# Recognition of a GIY-YIG domain protein by a nanobody

A lysine on one of the target's helices meets the starting nanobody in several ways at once: its charged tip forms salt bridges, its hydrocarbon stem offers a packing surface, and its backbone makes a hydrogen bond. The target is a GIY-YIG domain-containing protein from bacterial candidate phyla. All structures and binding effects described here are computed, not measured in a laboratory.

Target sequence: MYYVYILFSKKDGNLYIGYTNDLKRRLREHKSGQSIATRNRLPLLLIHYESYLKWSDAKRREKFLKGGKGRAEFKIQLQDILRELGYKHL

Starting nanobody: QVQLVESGGGLVQPGGSLRLSCAASGFLFSIYEMNWVRQPPGKGLEWVSDIMALIGDKTYADSVEGRFTIIRDNDKKMVYLQMTSLKTEDTAVYYCARGLFSGLFRGSTGGLDYEGQGTQVTVSS

Predicted structure:
């Protein structure tokens, strides 16, 4: 299985979008500050993940979510949790 | 506001079992990592176990692995600690605590932002 996931940073009020073939390991790395991409953005919360059978489908989804159209779509899709957390780009 | 209320402690003989409960309220329970920590007599806080939100991944301190099980019920906003094969060194006040991905290493109590008043577990013959 291949995963695309979204973290919310309580420090900066913004999101991180990532992809992995081992979701448990990757989340433990973020939690412990072992990820350069997020260590300065702690603390974090996992708010969404998706699973795919094929690597290429997961990678395509990650690329889409990082782009402007994908960001617009997940703001609608996740609007209730983002509003509750105080996501500043709603 | 945020409340965590532990229960289910008591006196038990070595080799016995107990199930601790933690009732949560005042926050969106389903997105937070939940933890058990304990304070043995005359000692500082010791991390026991955590369970991640959403994915439900569990970890345990080496001293309790294989004997304790952490469980969460998001619908009821409950966390449980099922303890078996209890030993005298498990005697402590047990606290339920809310956690965050905070950069602190696994097995640390520094990433916990709220904790309850605790429930006493005494393991004695």
């Amino acid at each position: 299985m291949y995963y695309v996931y979204i973290l919310f940073s309580k420090k900066d009020g913004n999101l991180y979008i990532g992809y992995t073939n081992d979701l448990k390991r990757r989340l433990r790395e973020h939690k412990s500050g072992q990820s350069i991409a997020t260590r300065n953005r702690l603390p974090l919360l996992l708010i969404h993940y998706e699973s795919y059978l094929k690597w290429s489908d997961a990678k395509r989804r990650e690329k889409f979510l990082k782009g402007g159209k994908g960001r617009a779509e997940f703001k609608i899709q996740l609007q209730d949790i983002l509003r509750e957390l105080g996501y500043k780009h709603l | 506001q945020v409340q965590l209320v532990e229960s289910g402690g008591g006196l038990v003989q070595p080799g016995g079992s107990l199930r601790l409960s933690c009732a949560a309220s005042g926050f969106l329970f389903s997105i937070y990592e939940m933890n058990w920590v304990r304070q043995p007599p005359g000692k500082g806080l010791e991390w026991v176990s955590d369970i991640m939100a959403l994915i439900g991944d569990k970890t345990y301190a080496d001293s309790v692995e294989g004997r304790f099980t952490i469980i969460r019920d998001n619908d009821k906003k409950m966390v449980y600690l099922q303890m078996t094969s209890l030993k005298t060194e498990d005697t402590a006040v047990y606290y339920c605590a809310r956690g965050l991905f905070s950069g602190l290493f696994r097995g640390s109590t520094g990433g916990l932002d709220y904790e309850g008043q605790g429930t006493q577990v005494t393991v004695s013959s």

Numbering is sequential along each chain and follows no antibody scheme. The lysine is Lys31, which forms a basic stripe on the target with Lys24 and Arg28, facing the nanobody's Glu33, Asp50 and Asp57. Beside it, the target's Leu27 and the strand from Leu44 to Tyr49 present a largely hydrophobic surface. Each mutant is built from and compared with the working design, the best sequence so far.

## M52Q

The nanobody's Met52, here changed to glutamine, rests against target Leu27 and Arg28. In prediction, the mutant looks like a step backward. It has no reliable modelled pose, but a polar amide plausibly suits this nonpolar contact less well than methionine does.

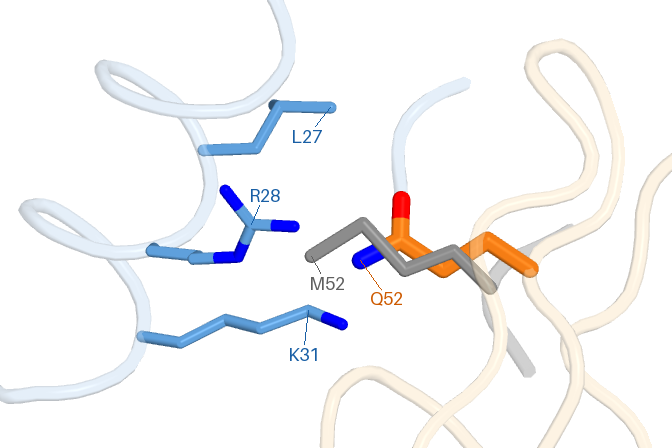
M52Q with the old side chain in gray, the new one in orange, and target Leu27, Arg28 and Lys31 in blue. Each close-up shows one of several predicted models, with close polar atoms joined by dashes; only those that persist from model to model count as bonds in the text.

## L28N and I31N

Asparagines replace the nanobody's Leu28, which touches target Glu84, and Ile31, which touches target Ile81 and Leu85. Introducing the pair is predicted to lower binding. The new contacts are uncertain, and lost hydrophobic packing at either position could be responsible.

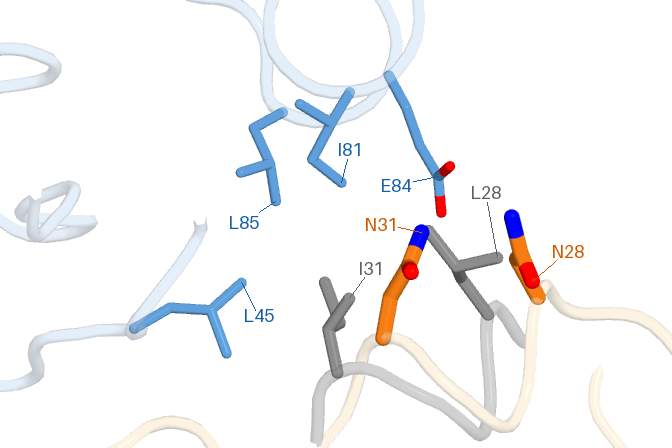
L28N and I31N with target Leu45, Ile81, Glu84 and Leu85.

## F101P

Proline replaces the nanobody's Phe101, which lies against target Leu27, Lys31 and Leu44 and shares a backbone hydrogen bond with Leu44. The mutation seems to hurt computed binding. No dependable pose emerges, though proline lacks both the aromatic ring and a backbone NH, and either loss could matter.

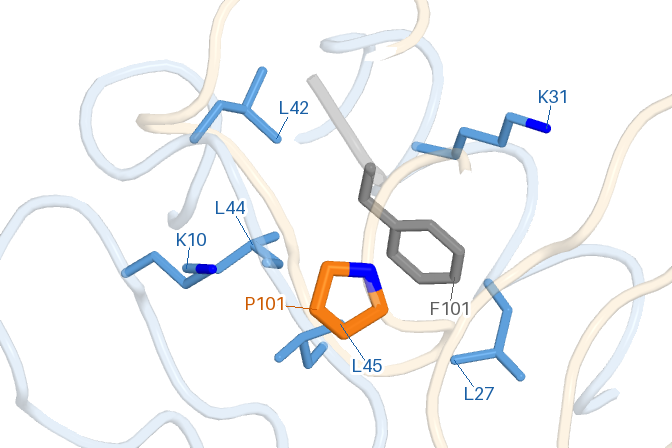
F101P laid onto the earlier design's pose, with target Leu27, Lys31 and Leu44.

## L104S

The nanobody's Leu104, which only grazes target Lys31 and Ser32, becomes serine. The modelled mutant looks like an improvement and becomes the working design. Serine remains just as peripheral. Elsewhere, Phe101 gains contact with target His30, while the nanobody's Tyr32 loses target Leu45. The local contacts do not explain the gain, which may reflect a resettling of the loop.

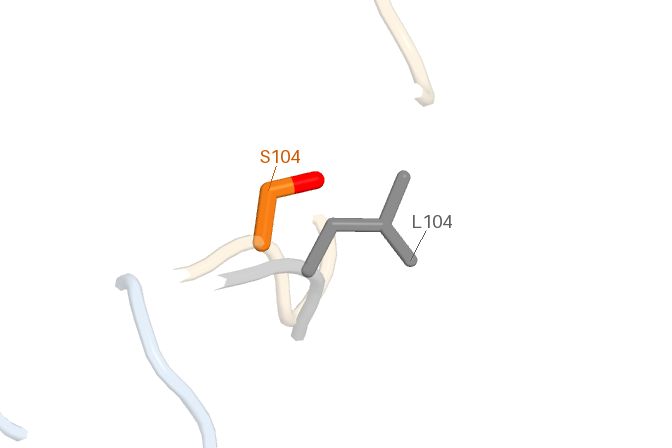
L104S, with no target residue near enough to be drawn.

## F101P alongside Ser104

Proline again replaces Phe101, which now touches target His30 as well as Leu27, Lys31 and its hydrogen-bond partner Leu44. Introducing F101P is expected to lower binding sharply. Again the complex cannot be modelled reliably. A loss in both backgrounds suggests that the ring, the backbone bond or both help anchor the loop.

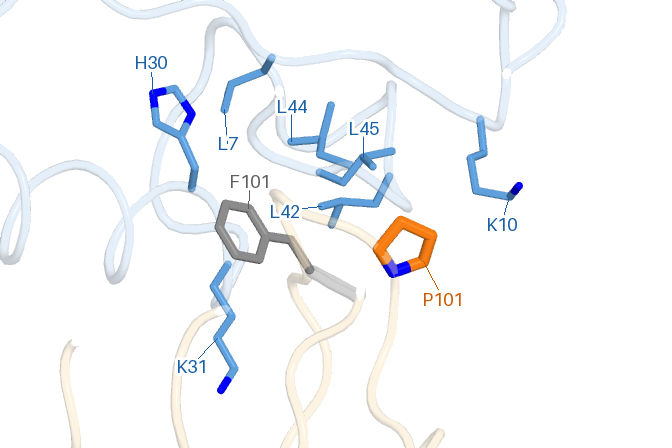
F101P superimposed on the earlier design's pose, with target His30, Lys31 and Leu44.

## M52W and G103N

Tryptophan replaces Met52, the neighbor of target Leu27 and Arg28, and asparagine replaces Gly103, whose backbone hydrogen-bonds to that of target Lys31. The pair seems to hurt predicted binding badly. No trustworthy pose results. Both mutations add bulk, so crowding is possible at either site.

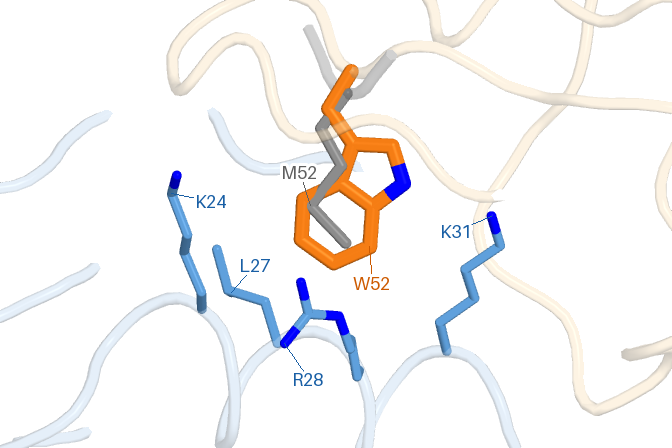
M52W with target Lys24, Leu27, Arg28 and Lys31.

## G103N

This mutant changes only Gly103, the backbone partner of target Lys31, to asparagine. It looks like a large step backward in the predictions. Its pose is unresolved, but glycine probably permits a close approach or a backbone turn that a side chain hinders. Since G103N suffices for a large loss, the preceding mutant says little about Trp52.

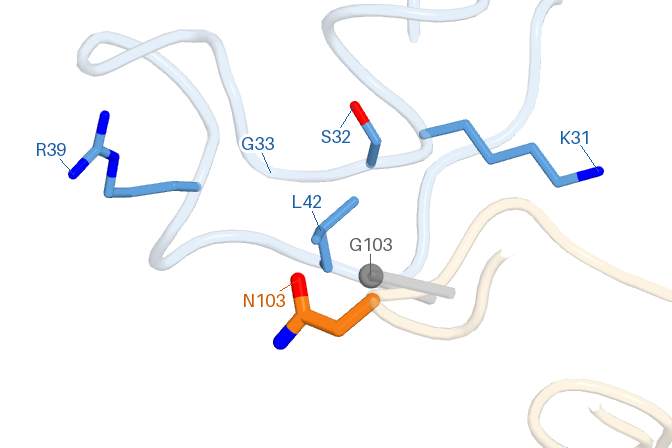
G103N with target Lys31, Ser32 and Gly33.

## D50E

The nanobody's Asp50, which forms salt bridges with target Arg28 and Lys31, is lengthened to glutamate. Introducing D50E is predicted to weaken binding greatly. No convincing pose is found. Because the charge is unchanged, the likely difficulty is fitting an extra methylene into a closely spaced network.

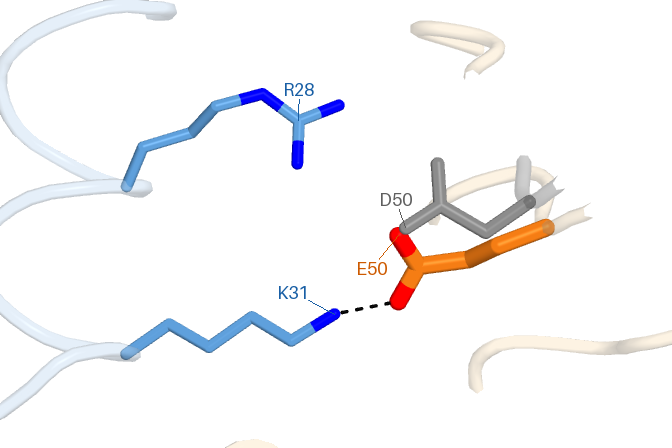
D50E with target Arg28 and Lys31.

## D57E

The same lengthening is applied to Asp57, which leans on target Lys24 and pairs with the charges of Lys24 and Arg28. It seems to hurt modelled binding. Glu57 keeps those contacts, but the nanobody's Asp50 loses its bridge to Arg28. The acids share this arginine, so extending one probably disturbs the other.

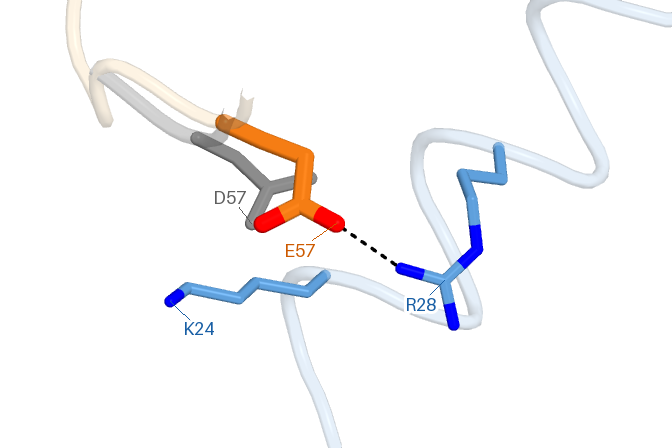
D57E with target Lys24 and Arg28.

## S104A and F105P

Ser104, which brushes target Lys31 and Ser32, becomes alanine, and Phe105, which brushes Ser32, becomes proline. The computed result looks like a large improvement, and both mutations enter the working design.

Ala104 stays marginal and Pro105 makes no lasting contact. However, the nanobody's Tyr32 regains target Leu45, and its Thr59 now meets target Arg28. The benefit is probably indirect, perhaps through a better-organized loop, and cannot be assigned to either mutation.

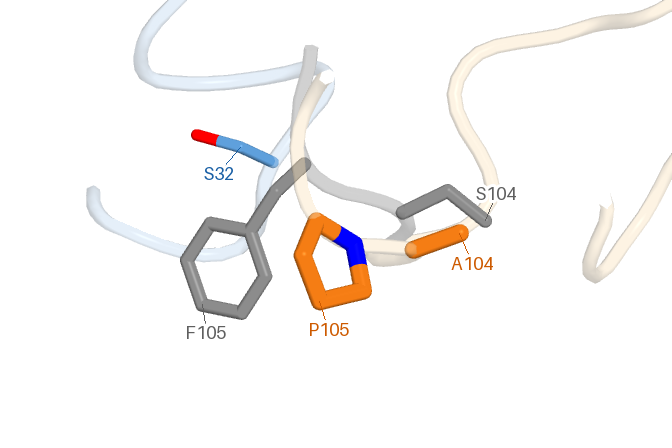
S104A and F105P with target Ser32.

## M52Y, A53I and L100W

In the working design, Met52 touches target Leu27 and Arg28, Ala53 has no stable partner, and Leu100 touches target Lys10, Pro43 and Leu45. Introducing tyrosine, isoleucine and tryptophan, respectively, is expected to lower binding steeply.

Tyr52 shifts to target Leu46, Trp100 spreads over target Phe8, Lys10, Leu45 and Leu85, and the nanobody's Leu28 reaches target Ile81. Meanwhile Asp50 and Asp57 lose their bridges to target Arg28 and Lys24, respectively, and Glu33 stops packing against target Lys31. The added bulk seems to gain surface at the expense of the charged network.

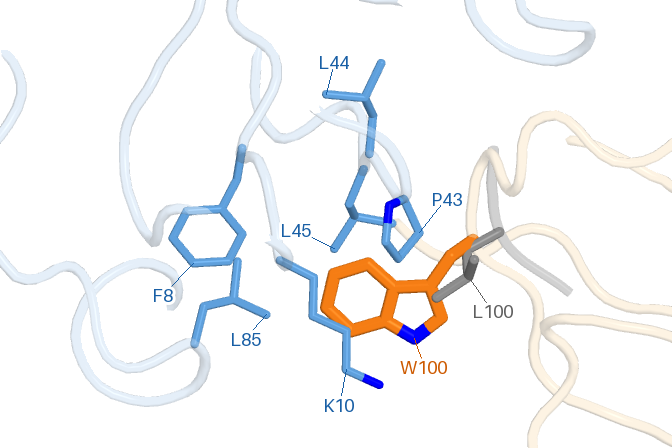
L100W with target Phe8, Lys10, Leu45 and Leu85.

## I31V

The nanobody's Ile31, now against target Leu45 and Ile81, is shortened to valine. This seems not to matter for predicted binding, and the working design keeps isoleucine. Val31 holds Leu45 but releases Ile81, suggesting that the latter contact contributes little.

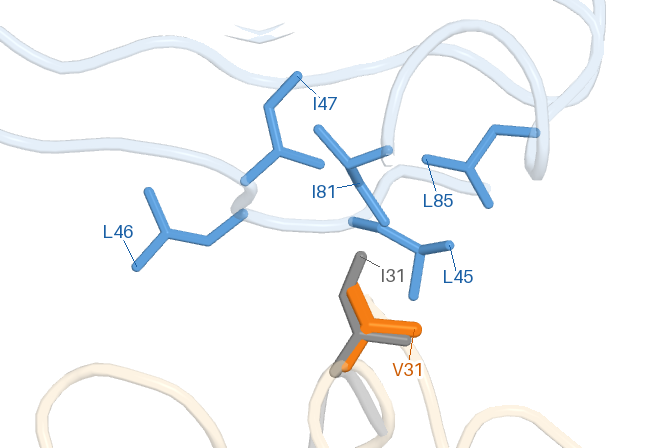
I31V with target Leu45 and Ile81.

## K58Q, F101M and S102N

Methionine replaces Phe101 among target Leu27, His30, Lys31 and Leu44. Glutamine replaces Lys58, which skims target Arg28, and asparagine replaces Ser102, which skims target Lys31, Leu42 and Pro43. As modelled, the mutant looks like a step backward.

Gln58 and Asn102 remain peripheral. Met101 keeps the backbone bond and contacts target Lys31, Leu44, Leu45 and Leu46, but leaves Leu27 and His30. The nanobody's Ile31 and Tyr32 also lose target Ile81 and Leu45, respectively. The missing ring is a plausible cause, though it is not isolated here.

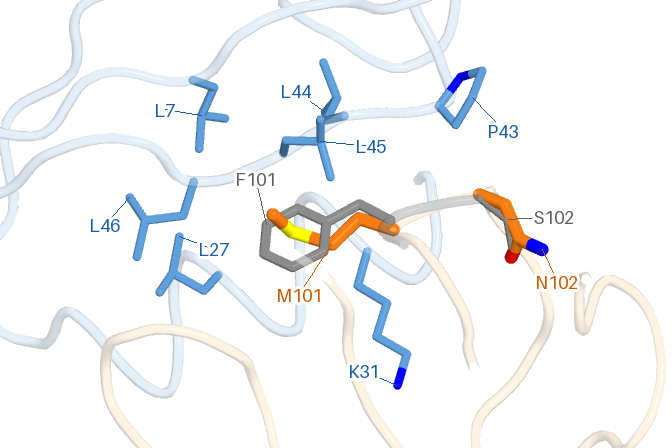
F101M and S102N with target Leu27, Lys31, Pro43 and Leu44.

## K58Q, F101L and A104G

Here leucine replaces Phe101 in the same pocket, K58Q recurs at the edge of target Arg28, and glycine replaces Ala104, which lightly touches target Lys31 and Ser32. Introducing the set is predicted to reduce binding severely.

Gln58 and Gly104 make only glancing contacts. Leu101 retains target Lys31, Leu44 and the backbone bond but misses Leu27 and His30, and Tyr32 loses target Leu45. An underfilled pocket and a more flexible loop could both contribute.

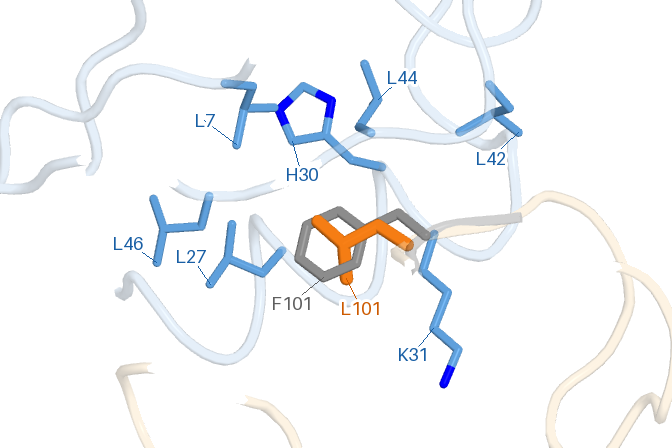
F101L with target Leu27, His30, Lys31 and Leu44.

## I31V, L100A and F101L

Smaller side chains replace Ile31 (against target Leu45 and Ile81), Leu100 (against target Lys10, Pro43 and Leu45) and Phe101 in its pocket. The combination seems to hurt computed binding greatly.

Val31 keeps only Leu45, Ala100 scarcely reaches the target, and Leu101 again misses Leu27 and His30. The nanobody's Leu28 gains target Ile81, but its Arg98 nears the like charge of target Lys10, and Asp57 loses a backbone hydrogen bond to target Arg28. Since I31V alone is neutral, reduced packing at 100, 101 or both is the likelier cause.

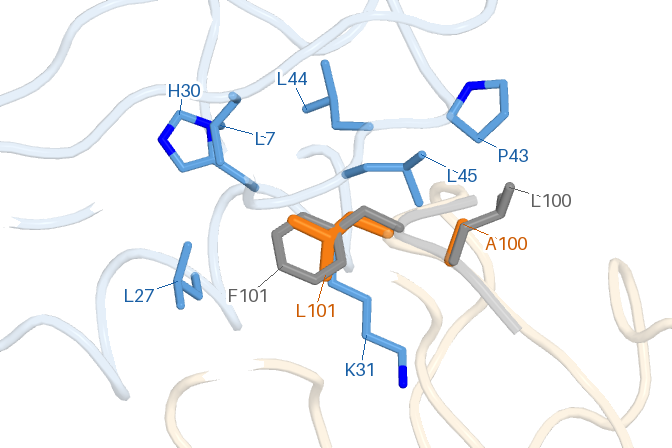
F101L and L100A with target Leu27, His30, Pro43 and Leu45.

## F101L, S102R and P105Y

The pocket residue Phe101 again becomes leucine, while the lightly engaged Ser102 becomes arginine and Pro105, which has no regular target partner, becomes tyrosine. The prediction looks like a large step backward. No reliable pose is available to explain it. Losing the ring, adding positive charge near target Lys31 and loosening the loop are all candidates.

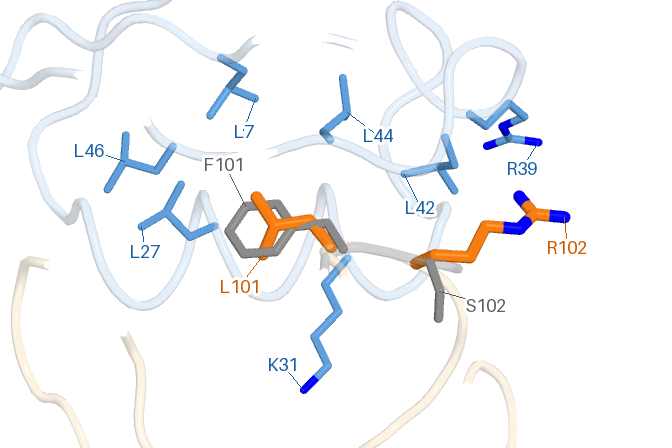
F101L and S102R with target Leu27, Lys31, Arg39 and Leu44.

## I31V, L100E and R106P

Valine replaces Ile31 beside target Leu45 and Ile81, glutamate replaces Leu100 beside target Lys10, Pro43 and Leu45, and proline replaces Arg106, which has no persistent contact. Introducing these mutations is predicted to raise binding, and all are carried forward.

Glu100 forms a salt bridge with target Lys10 while still touching Pro43. Pro106 rests on target Ser32, and Val31 holds target Leu45. The nanobody's Tyr32 gains a hydrogen bond to Lys10, although its Arg98 also comes close to that positive charge. With I31V neutral alone, the gain probably comes from L100E, R106P or both, each of which makes the loop more negative against a basic surface.

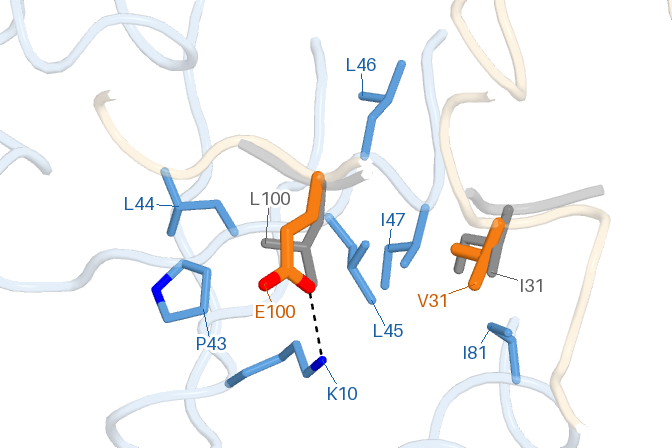
L100E and I31V with target Lys10, Pro43, Leu45 and Ile81.

## I31V, L100E, L104A, F105P and R106P together

This last working design is the best overall. Its predicted binding is far better than that of the starting nanobody, and its interface is modelled with confidence.

Final sequence: QVQLVESGGGLVQPGGSLRLSCAASGFLFSVYEMNWVRQPPGKGLEWVSDIMALIGDKTYADSVEGRFTIIRDNDKKMVYLQMTSLKTEDTAVYYCARGEFSGAPPGSTGGLDYEGQGTQVTVSS

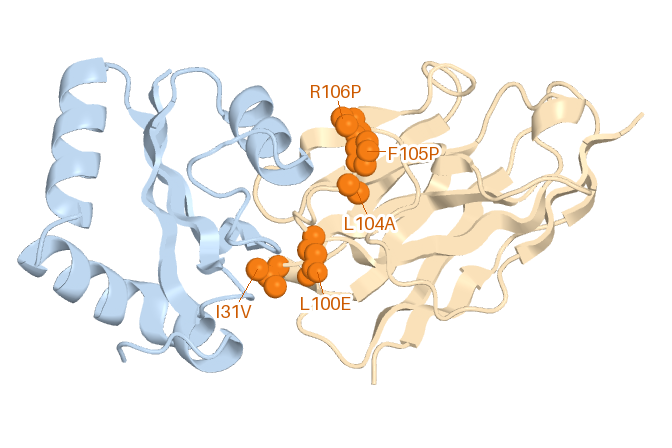
The whole final complex, with the target in pale blue, the nanobody in pale orange and the side chains that differ from the start as orange spheres.

## What the target wants from a binder

The predictions favor acids of the proper reach opposite the target's Lys24, Arg28 and Lys31. The binder supplies Glu33, which is never varied, and Asp50 and Asp57, where even glutamate is unfavorable. Glu100 extends this charge pairing to target Lys10, although its benefit is not separated from that of Pro106.

They also favor phenylalanine at binder position 101, which in the final complex touches target Leu7, Leu27, His30, Lys31 and Leu44, and glycine at 103. Both make backbone hydrogen bonds to the target. Methionine suits position 52, while the unvaried Leu54 and Ile55 cover the surface around target Tyr49. Either isoleucine or valine serves at 31. At the loop's edge, the favored combination is alanine at 104 followed by prolines at 105 and 106.

The clearest changes to avoid in the binder are longer acids at 50 and 57, glutamine at 52, proline at 101 and asparagine at 103. On the weaker evidence of combined mutations, the predictions also disfavor aliphatic replacements for Phe101, large aromatics at 52 and 100, alanine at 100, and paired asparagines at 28 and 31.